Target, a C-type lysozyme inhibitor domain-containing protein from Deinococcus: MKRVILTAAGLLLGVAGAATPPVQVNYRVYQYACTGGQKVSVYYVQFGDQPMFAVLDWKGQKYGLAQAISASGARYASLNGPAGARGGLQWWEHQGTAELSTFTGNSTTTTKSLLTGCKTVRR

Starting binder: ERTIHIEEPTEAQLEAFRAVLRDPSLSVPERVRRQHEVLRRFLEEQPYPALREMAGYSIEEIIVLMFDLLMDVRRRLDQ

All structures and outcomes here are computed predictions, and none is an experimental measurement.

## Variant 1: S27H/I63M

Predicted effect of S27H/I63M on target engagement: greatly reduced relative to the running best, the starting design. No reliable pose emerges. In the starting binder, loop residue Ser27 only grazes target Asn106, while Ile63 in helix 4 sits against target Phe53, Gly64, Leu65 and Ala66. A longer, more flexible methionine may fit that patch poorly, although the histidine could also be responsible.

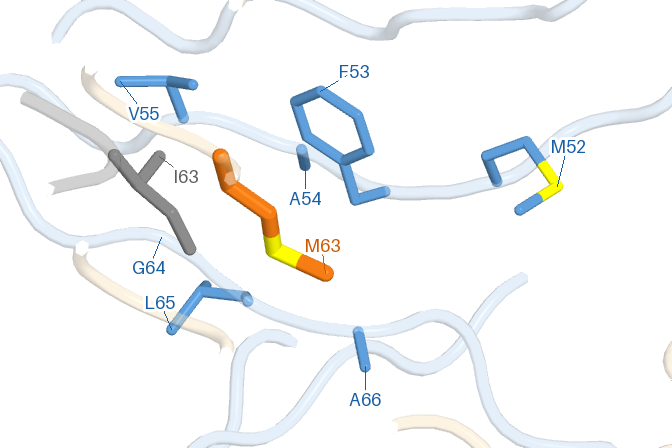
I63M near target Phe53, Gly64, Leu65 and Ala66, with the old side chain gray, the new one orange and target residues blue. These views use one predicted model apiece and draw its polar contacts as dashes; only those that persist from model to model count as bonds in the text.

## Variant 2: L14V

The predicted affinity conferred by L14V roughly equals that of the running best. In helix 1, Leu14 touches target Val23, and the smaller valine meets both Val23 and Phe47 in a shifted pose. Binder Phe67 gains target Tyr27, but binder Glu60 loses a hydrogen bond to target Asn80. Either aliphatic residue appears to suit this nonpolar spot. Leu14 stays.

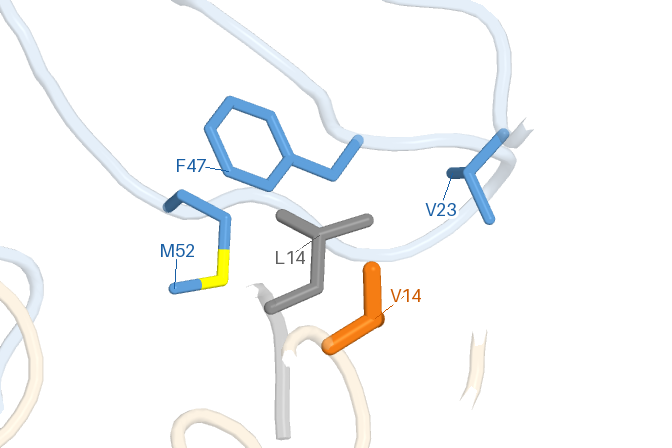
L14V beside target Val23, Phe47 and Met52.

## Variant 3: M71A/D72E

With M71A/D72E, the binder is predicted to bind more tightly, and this becomes the running best. Both positions lie in helix 4. Ala71 keeps the contact Met71 made with target Tyr27, and neither acid at 72 steadily touches the target. The pose shifts, bringing binder Pro9, Phe17 and Phe67 against target Val23, Phe47 and Tyr27, respectively, while binder Glu60 gives up a hydrogen bond to target Asn80. Trimming the methionine may let the helix settle better, but neither substitution is tested alone.

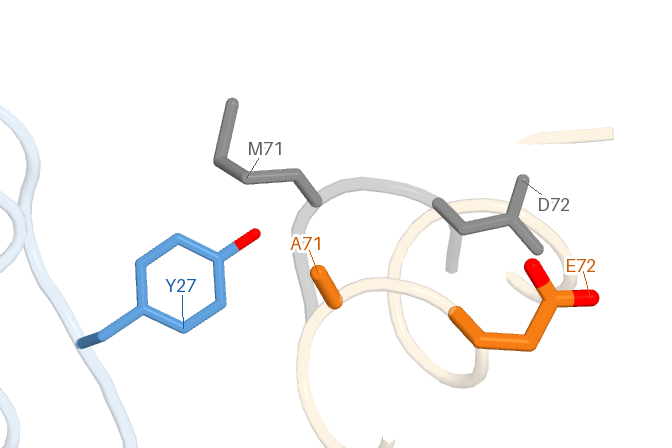
M71A/D72E with target Tyr27.

## Variant 4: I4P

Predicted effect of I4P on target engagement: improved relative to the running best. Neither isoleucine nor proline makes lasting target contact from this N-terminal loop position, though binder Leu70 now reaches target Val45. Proline restricts the backbone and might steady the loop, but the contacts do not clearly explain the gain. I4P joins M71A/D72E in the running best.

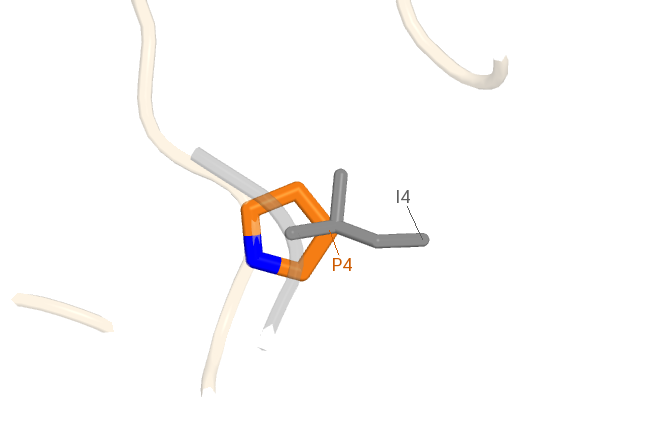
I4P, with no target residue near enough to draw.

## Variant 5: R31W/E60W

The predicted affinity conferred by R31W/E60W falls far below that of the running best, and the model cannot place the binder with confidence. Arg31 in helix 2 had rested on target Ala68. Glu60 in helix 4 had touched target Ser78 and hydrogen-bonded to the backbone of Leu79 and Asn80. Tryptophan cannot mimic a carboxylate accepting those bonds, and its bulk could crowd either site. The pair is dropped.

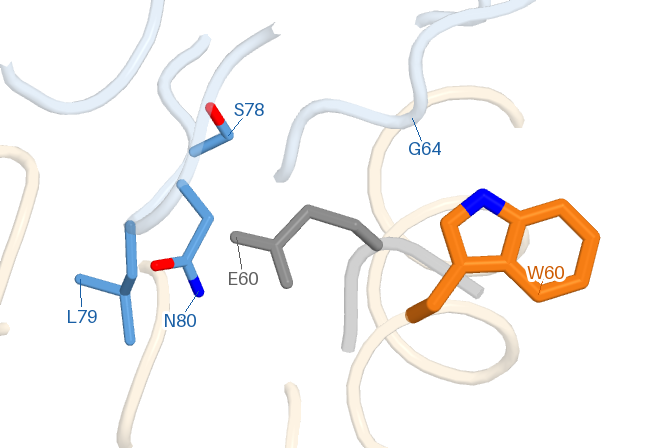
E60W laid onto the earlier pose, near target Ser78, Leu79 and Asn80.

## Variant 6: R33L/R74K

With R33L/R74K, the binder is predicted to bind more loosely, so the running best stands. Leu33 in helix 2 touches target Leu79, as Arg33 did. Lys74 in helix 4 still lies against target Tyr27 but lacks the arginine's hydrogen bond to its backbone. Binder Val32 and Leu70 also lose target Ala66 and Val45, respectively. The decline cannot be assigned to the missing bond, or to either substitution alone.

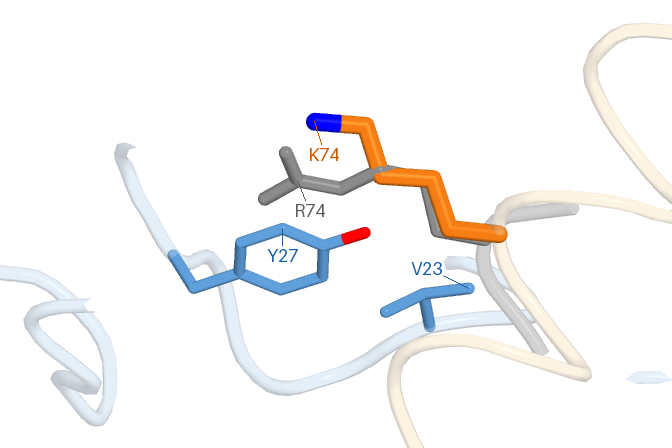
R74K near target Val23 and Tyr27, with the old binder laid onto the new pose.

## Variant 7: F17Q/E60V

Predicted effect of F17Q/E60V on target engagement: sharply reduced relative to the running best. No dependable pose is found. Phe17 in helix 1 had covered target Phe47 and Met52, a greasy surface that polar glutamine probably suits poorly. Valine at 60 has no side-chain acceptor for the backbone of target Leu79 and Asn80. Either loss could matter, and both original residues stay.

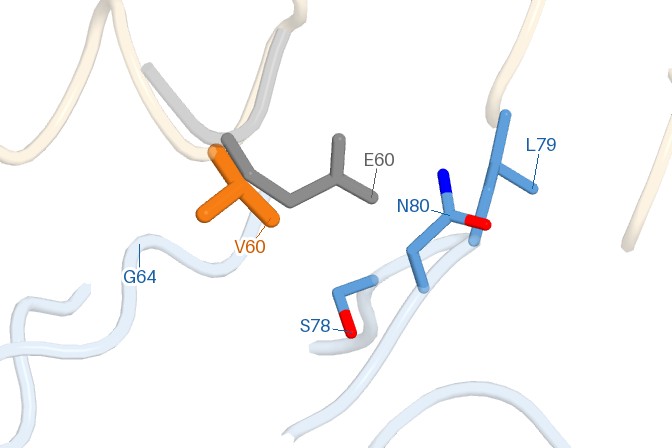
E60V laid onto the earlier pose, near target Ser78, Leu79 and Asn80.

## Variant 8: E8M/P9Q

The predicted affinity conferred by E8M/P9Q about matches that of the running best. In the N-terminal loop, Glu8 had lain along target Pro22, Val23 and Gln24, and Pro9 against Val23 and Phe47. Met8 now takes over the Val23 and Phe47 contacts and forms a backbone-to-backbone hydrogen bond with Val23, while Gln9 merely brushes the target. One nonpolar side chain seems to stand in for another. The pair is not kept.

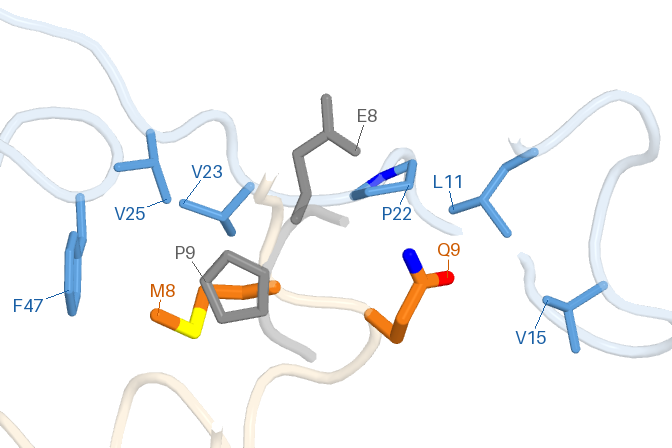
E8M/P9Q near target Pro22, Val23 and Phe47, with the old binder laid onto the new pose.

## Variant 9: I6V

With I6V, the binder is predicted to bind much as before. Loop residue Ile6 touches target Val25, and the shorter valine no longer does so steadily. Binder Leu70 loses target Val45, while binder Arg31 gains a hydrogen bond to the backbone of target Ala68. The Val25 contact from this loop looks dispensable. Ile6 is retained.

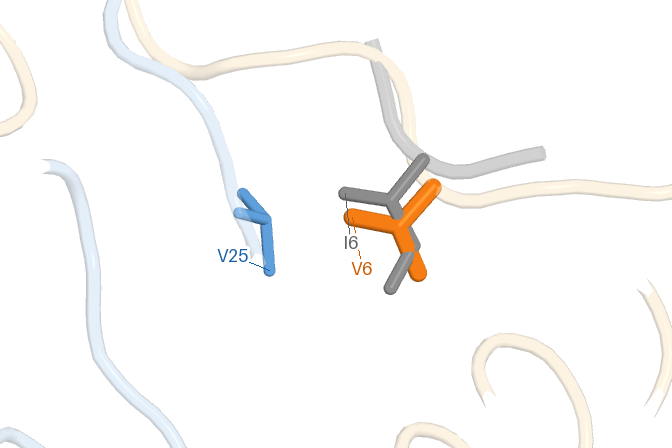
I6V beside target Val25.

## Variant 10: R74A/D78G

Predicted effect of R74A/D78G on target engagement: comparable to the running best, which is unchanged. Ala74 barely reaches target Tyr27, giving up the arginine's packing and backbone hydrogen bond. Position 78, also in helix 4, has no steady target contact as aspartate or glycine. The Arg74 bond therefore seems optional, which weakens it as an explanation for the R33L/R74K result.

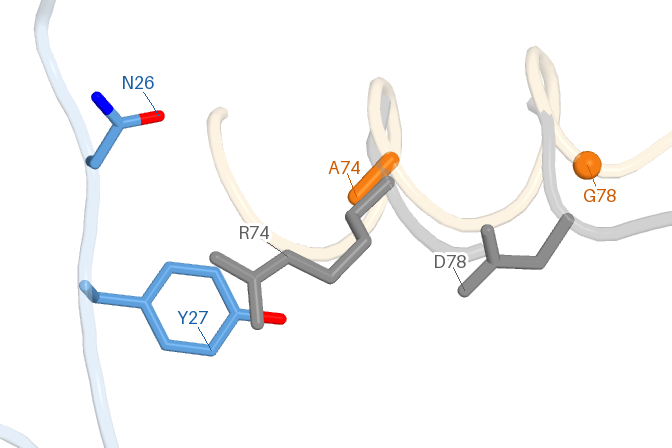
R74A/D78G with target Asn26 and Tyr27.

## Variant 11: L21Y/V64K

The predicted affinity conferred by L21Y/V64K trails that of the running best by a wide margin, with no trustworthy pose. Leu21 in helix 1 had fitted against target Gln50 and Gln67, and Val64 in helix 4 against target Lys62 and Tyr63. Tyrosine may be too large for the first site, and lysine would bring a positive charge close to target Lys62. These possibilities remain unseparated, and the pair is dropped.

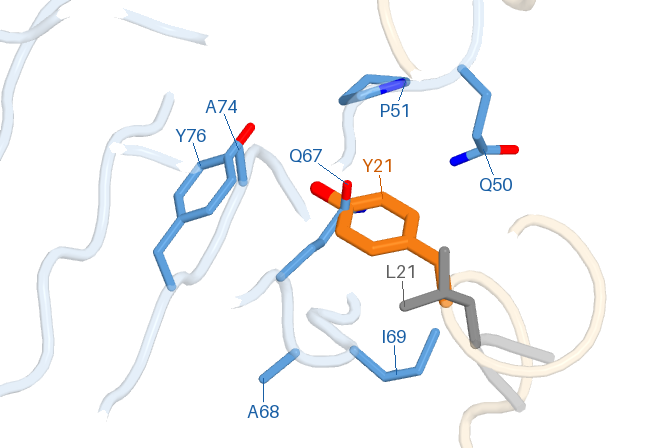
L21Y laid onto the earlier pose, near target Gln50, Gln67 and Ile69.

## Variant 12: F67K

With F67K, the binder is predicted to bind far more loosely. Phe67 in helix 4 nestles among target Tyr27, Tyr43, Val55 and Lys62, whereas Lys67 makes no steady target contact. The pose shifts, and binder Glu60 loses target Ser78 and its bond to the Leu79 backbone. This largely hydrophobic site probably resists burying a charge, especially beside another lysine. Phe67 stays.

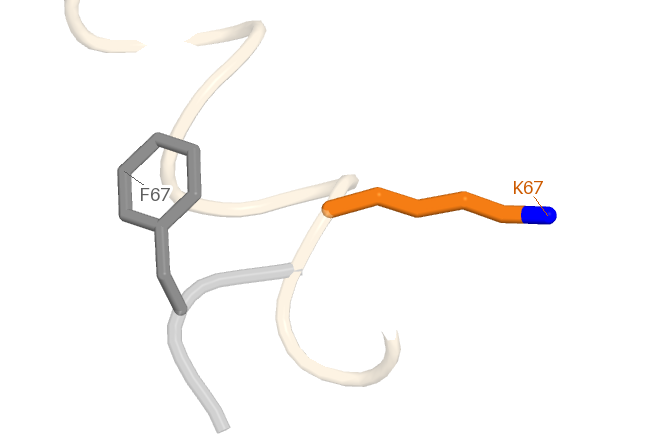
F67K with the old binder laid onto the new pose and no target residue near enough to draw.

## Variant 13: Q35V/R74F

Predicted effect of Q35V/R74F on target engagement: greatly reduced relative to the running best. Gln35 in helix 2 hydrogen-bonds to the backbone of target Gln67, while Val35 cannot and only skims target Phe53 and Ala66. Phe74 lies against target Asn26 and Tyr27 without the arginine's hydrogen bond, and the pose shifts. Since alanine was tolerated at 74, losing Gln35 is a plausible cause, though phenylalanine's bulk may contribute. Neither substitution is kept.

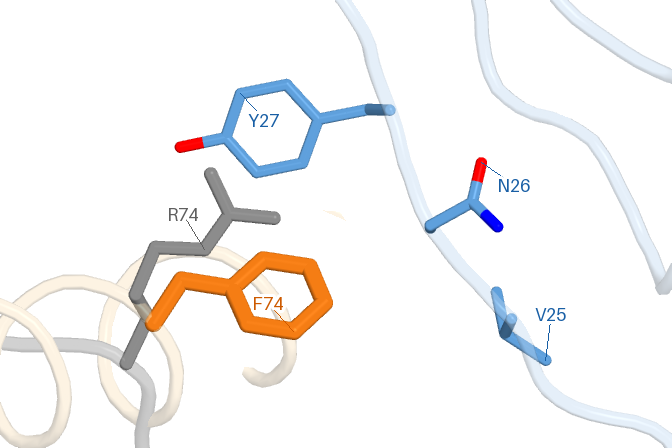
R74F near target Val25, Asn26 and Tyr27, with the old binder laid onto the new pose.

## Variant 14: V28I/R31P

The predicted affinity conferred by V28I/R31P is far below that of the running best, and no convincing pose results. Val28 and Arg31 had both leaned on target Ala68 from helix 2. Proline lacks a backbone amide hydrogen and may distort this helix, while isoleucine adds bulk at the same spot. Their effects cannot be told apart, and the pair is dropped.

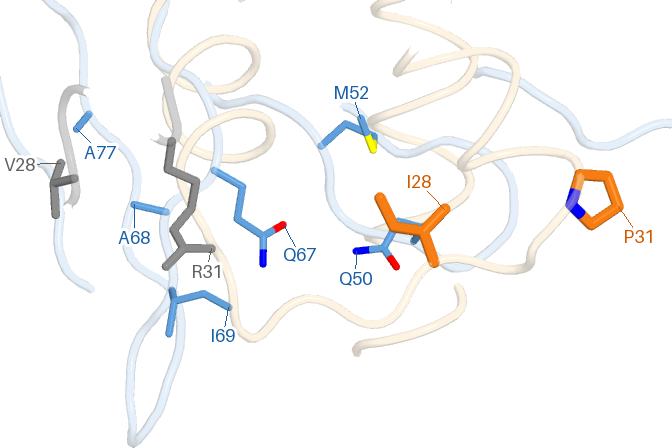
V28I/R31P laid onto the earlier pose, near target Gln67, Ala68 and Ile69.

## Variant 15: E60S

With E60S, the binder is predicted to bind more loosely. Serine touches target Gly64 and hydrogen-bonds to its backbone, replacing the glutamate's contact with target Ser78 and bonds to the backbone of Leu79 and Asn80. Several nonpolar contacts elsewhere also lapse. This single substitution suggests that the site favors an acceptor long enough to reach the target loop, consistent with the tryptophan and valine variants. Glu60 stays.

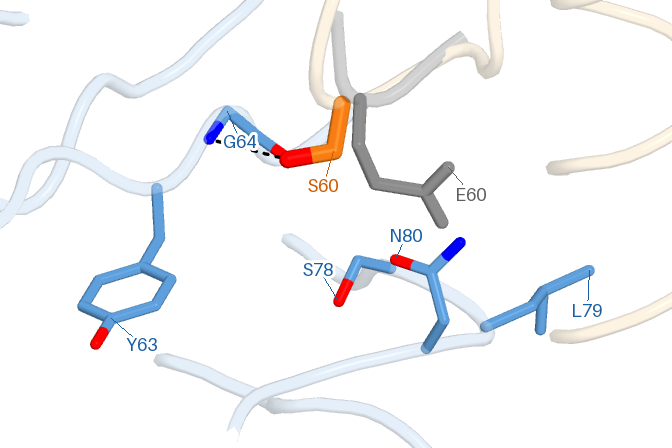
E60S among target Gly64, Ser78, Leu79 and Asn80.

## Variant 16: F67V

Predicted effect of F67V on target engagement: comparable to the running best. Valine keeps target Tyr43 and Val55 but loses Tyr27 and Lys62. Neighboring binder Val64 now touches target Val55, and binder Glu60 gains a hydrogen bond to target Asn80, possibly compensating. An aromatic ring appears unnecessary at 67. The running best is unchanged.

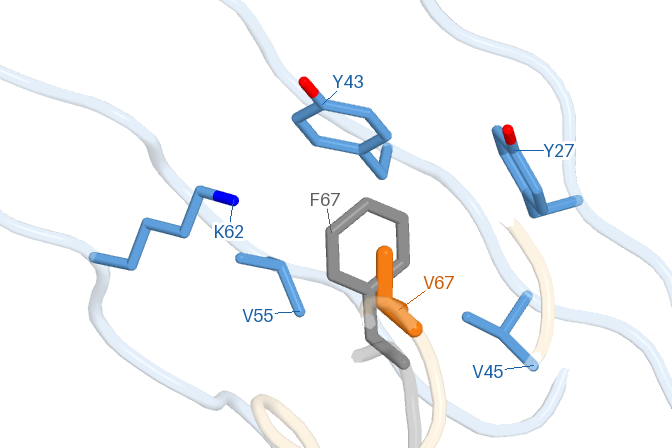
F67V among target Tyr27, Tyr43, Val55 and Lys62.

## Variant 17: F67L

The predicted affinity conferred by F67L is about level with that of the running best. In a shifted pose, leucine retains the phenylalanine's contacts with target Tyr27, Tyr43 and Val55, though not Lys62. Together with the valine and lysine results, this suggests that hydrophobic character matters more here than exact size. Phe67 is retained.

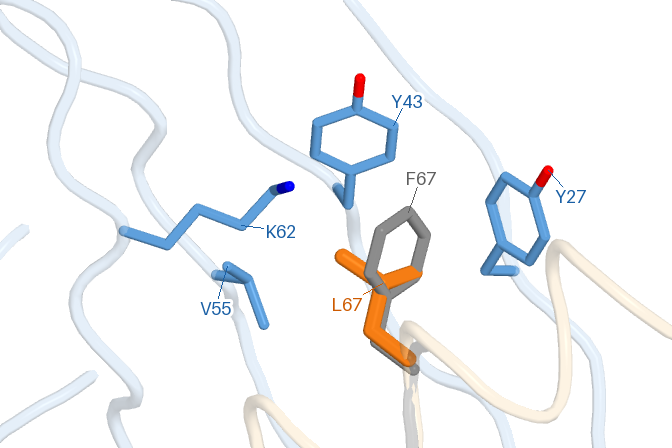
F67L among target Tyr27, Tyr43, Val55 and Lys62, with the old binder laid onto the new pose.

## What the target favors

The best design overall carries I4P/M71A/D72E. It has a confidently modelled interface and is predicted to bind far better than the start.

Final binder: ERTPHIEEPTEAQLEAFRAVLRDPSLSVPERVRRQHEVLRRFLEEQPYPALREMAGYSIEEIIVLMFDLLAEVRRRLDQ

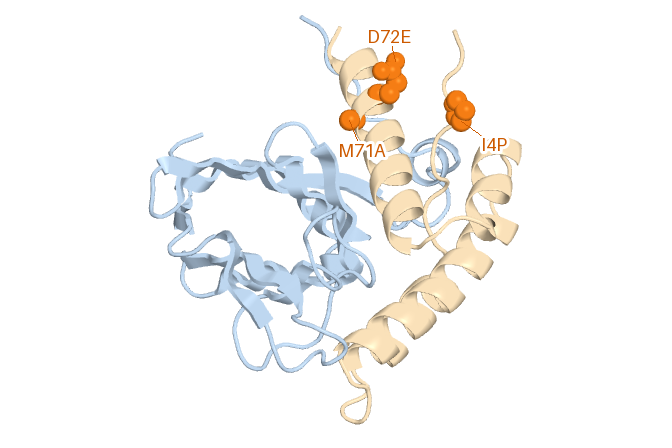
The whole final complex, with the target pale blue, the binder pale orange and side chains that differ from the start as orange spheres.

The predictions favor a mostly nonpolar helix 4 face lying across the target's strands. The clearest preferences are a hydrophobic residue at binder position 67, facing target Tyr43 and Val55, and glutamate at 60, reaching the backbone of target Leu79 and Asn80. Phenylalanine, leucine and valine all serve at 67.

Paired substitutions give weaker support for keeping binder Phe17 on target Phe47 and Met52, binder Ile63 on target Phe53, and compact aliphatic residues at 21 and 64. The same holds for the hydrogen bond from binder Gln35 to the backbone of target Gln67. Proline at 4 is favored, as is Ala71 together with Glu72, while positions 6, 8, 9 and 14 tolerate the changes tried, and Arg74 appears dispensable.

The predictions argue against lysine at 67 and against shortening Glu60 to serine. More tentatively, they disfavor a nonpolar residue at 60, lysine at 64, and proline or tryptophan at 31.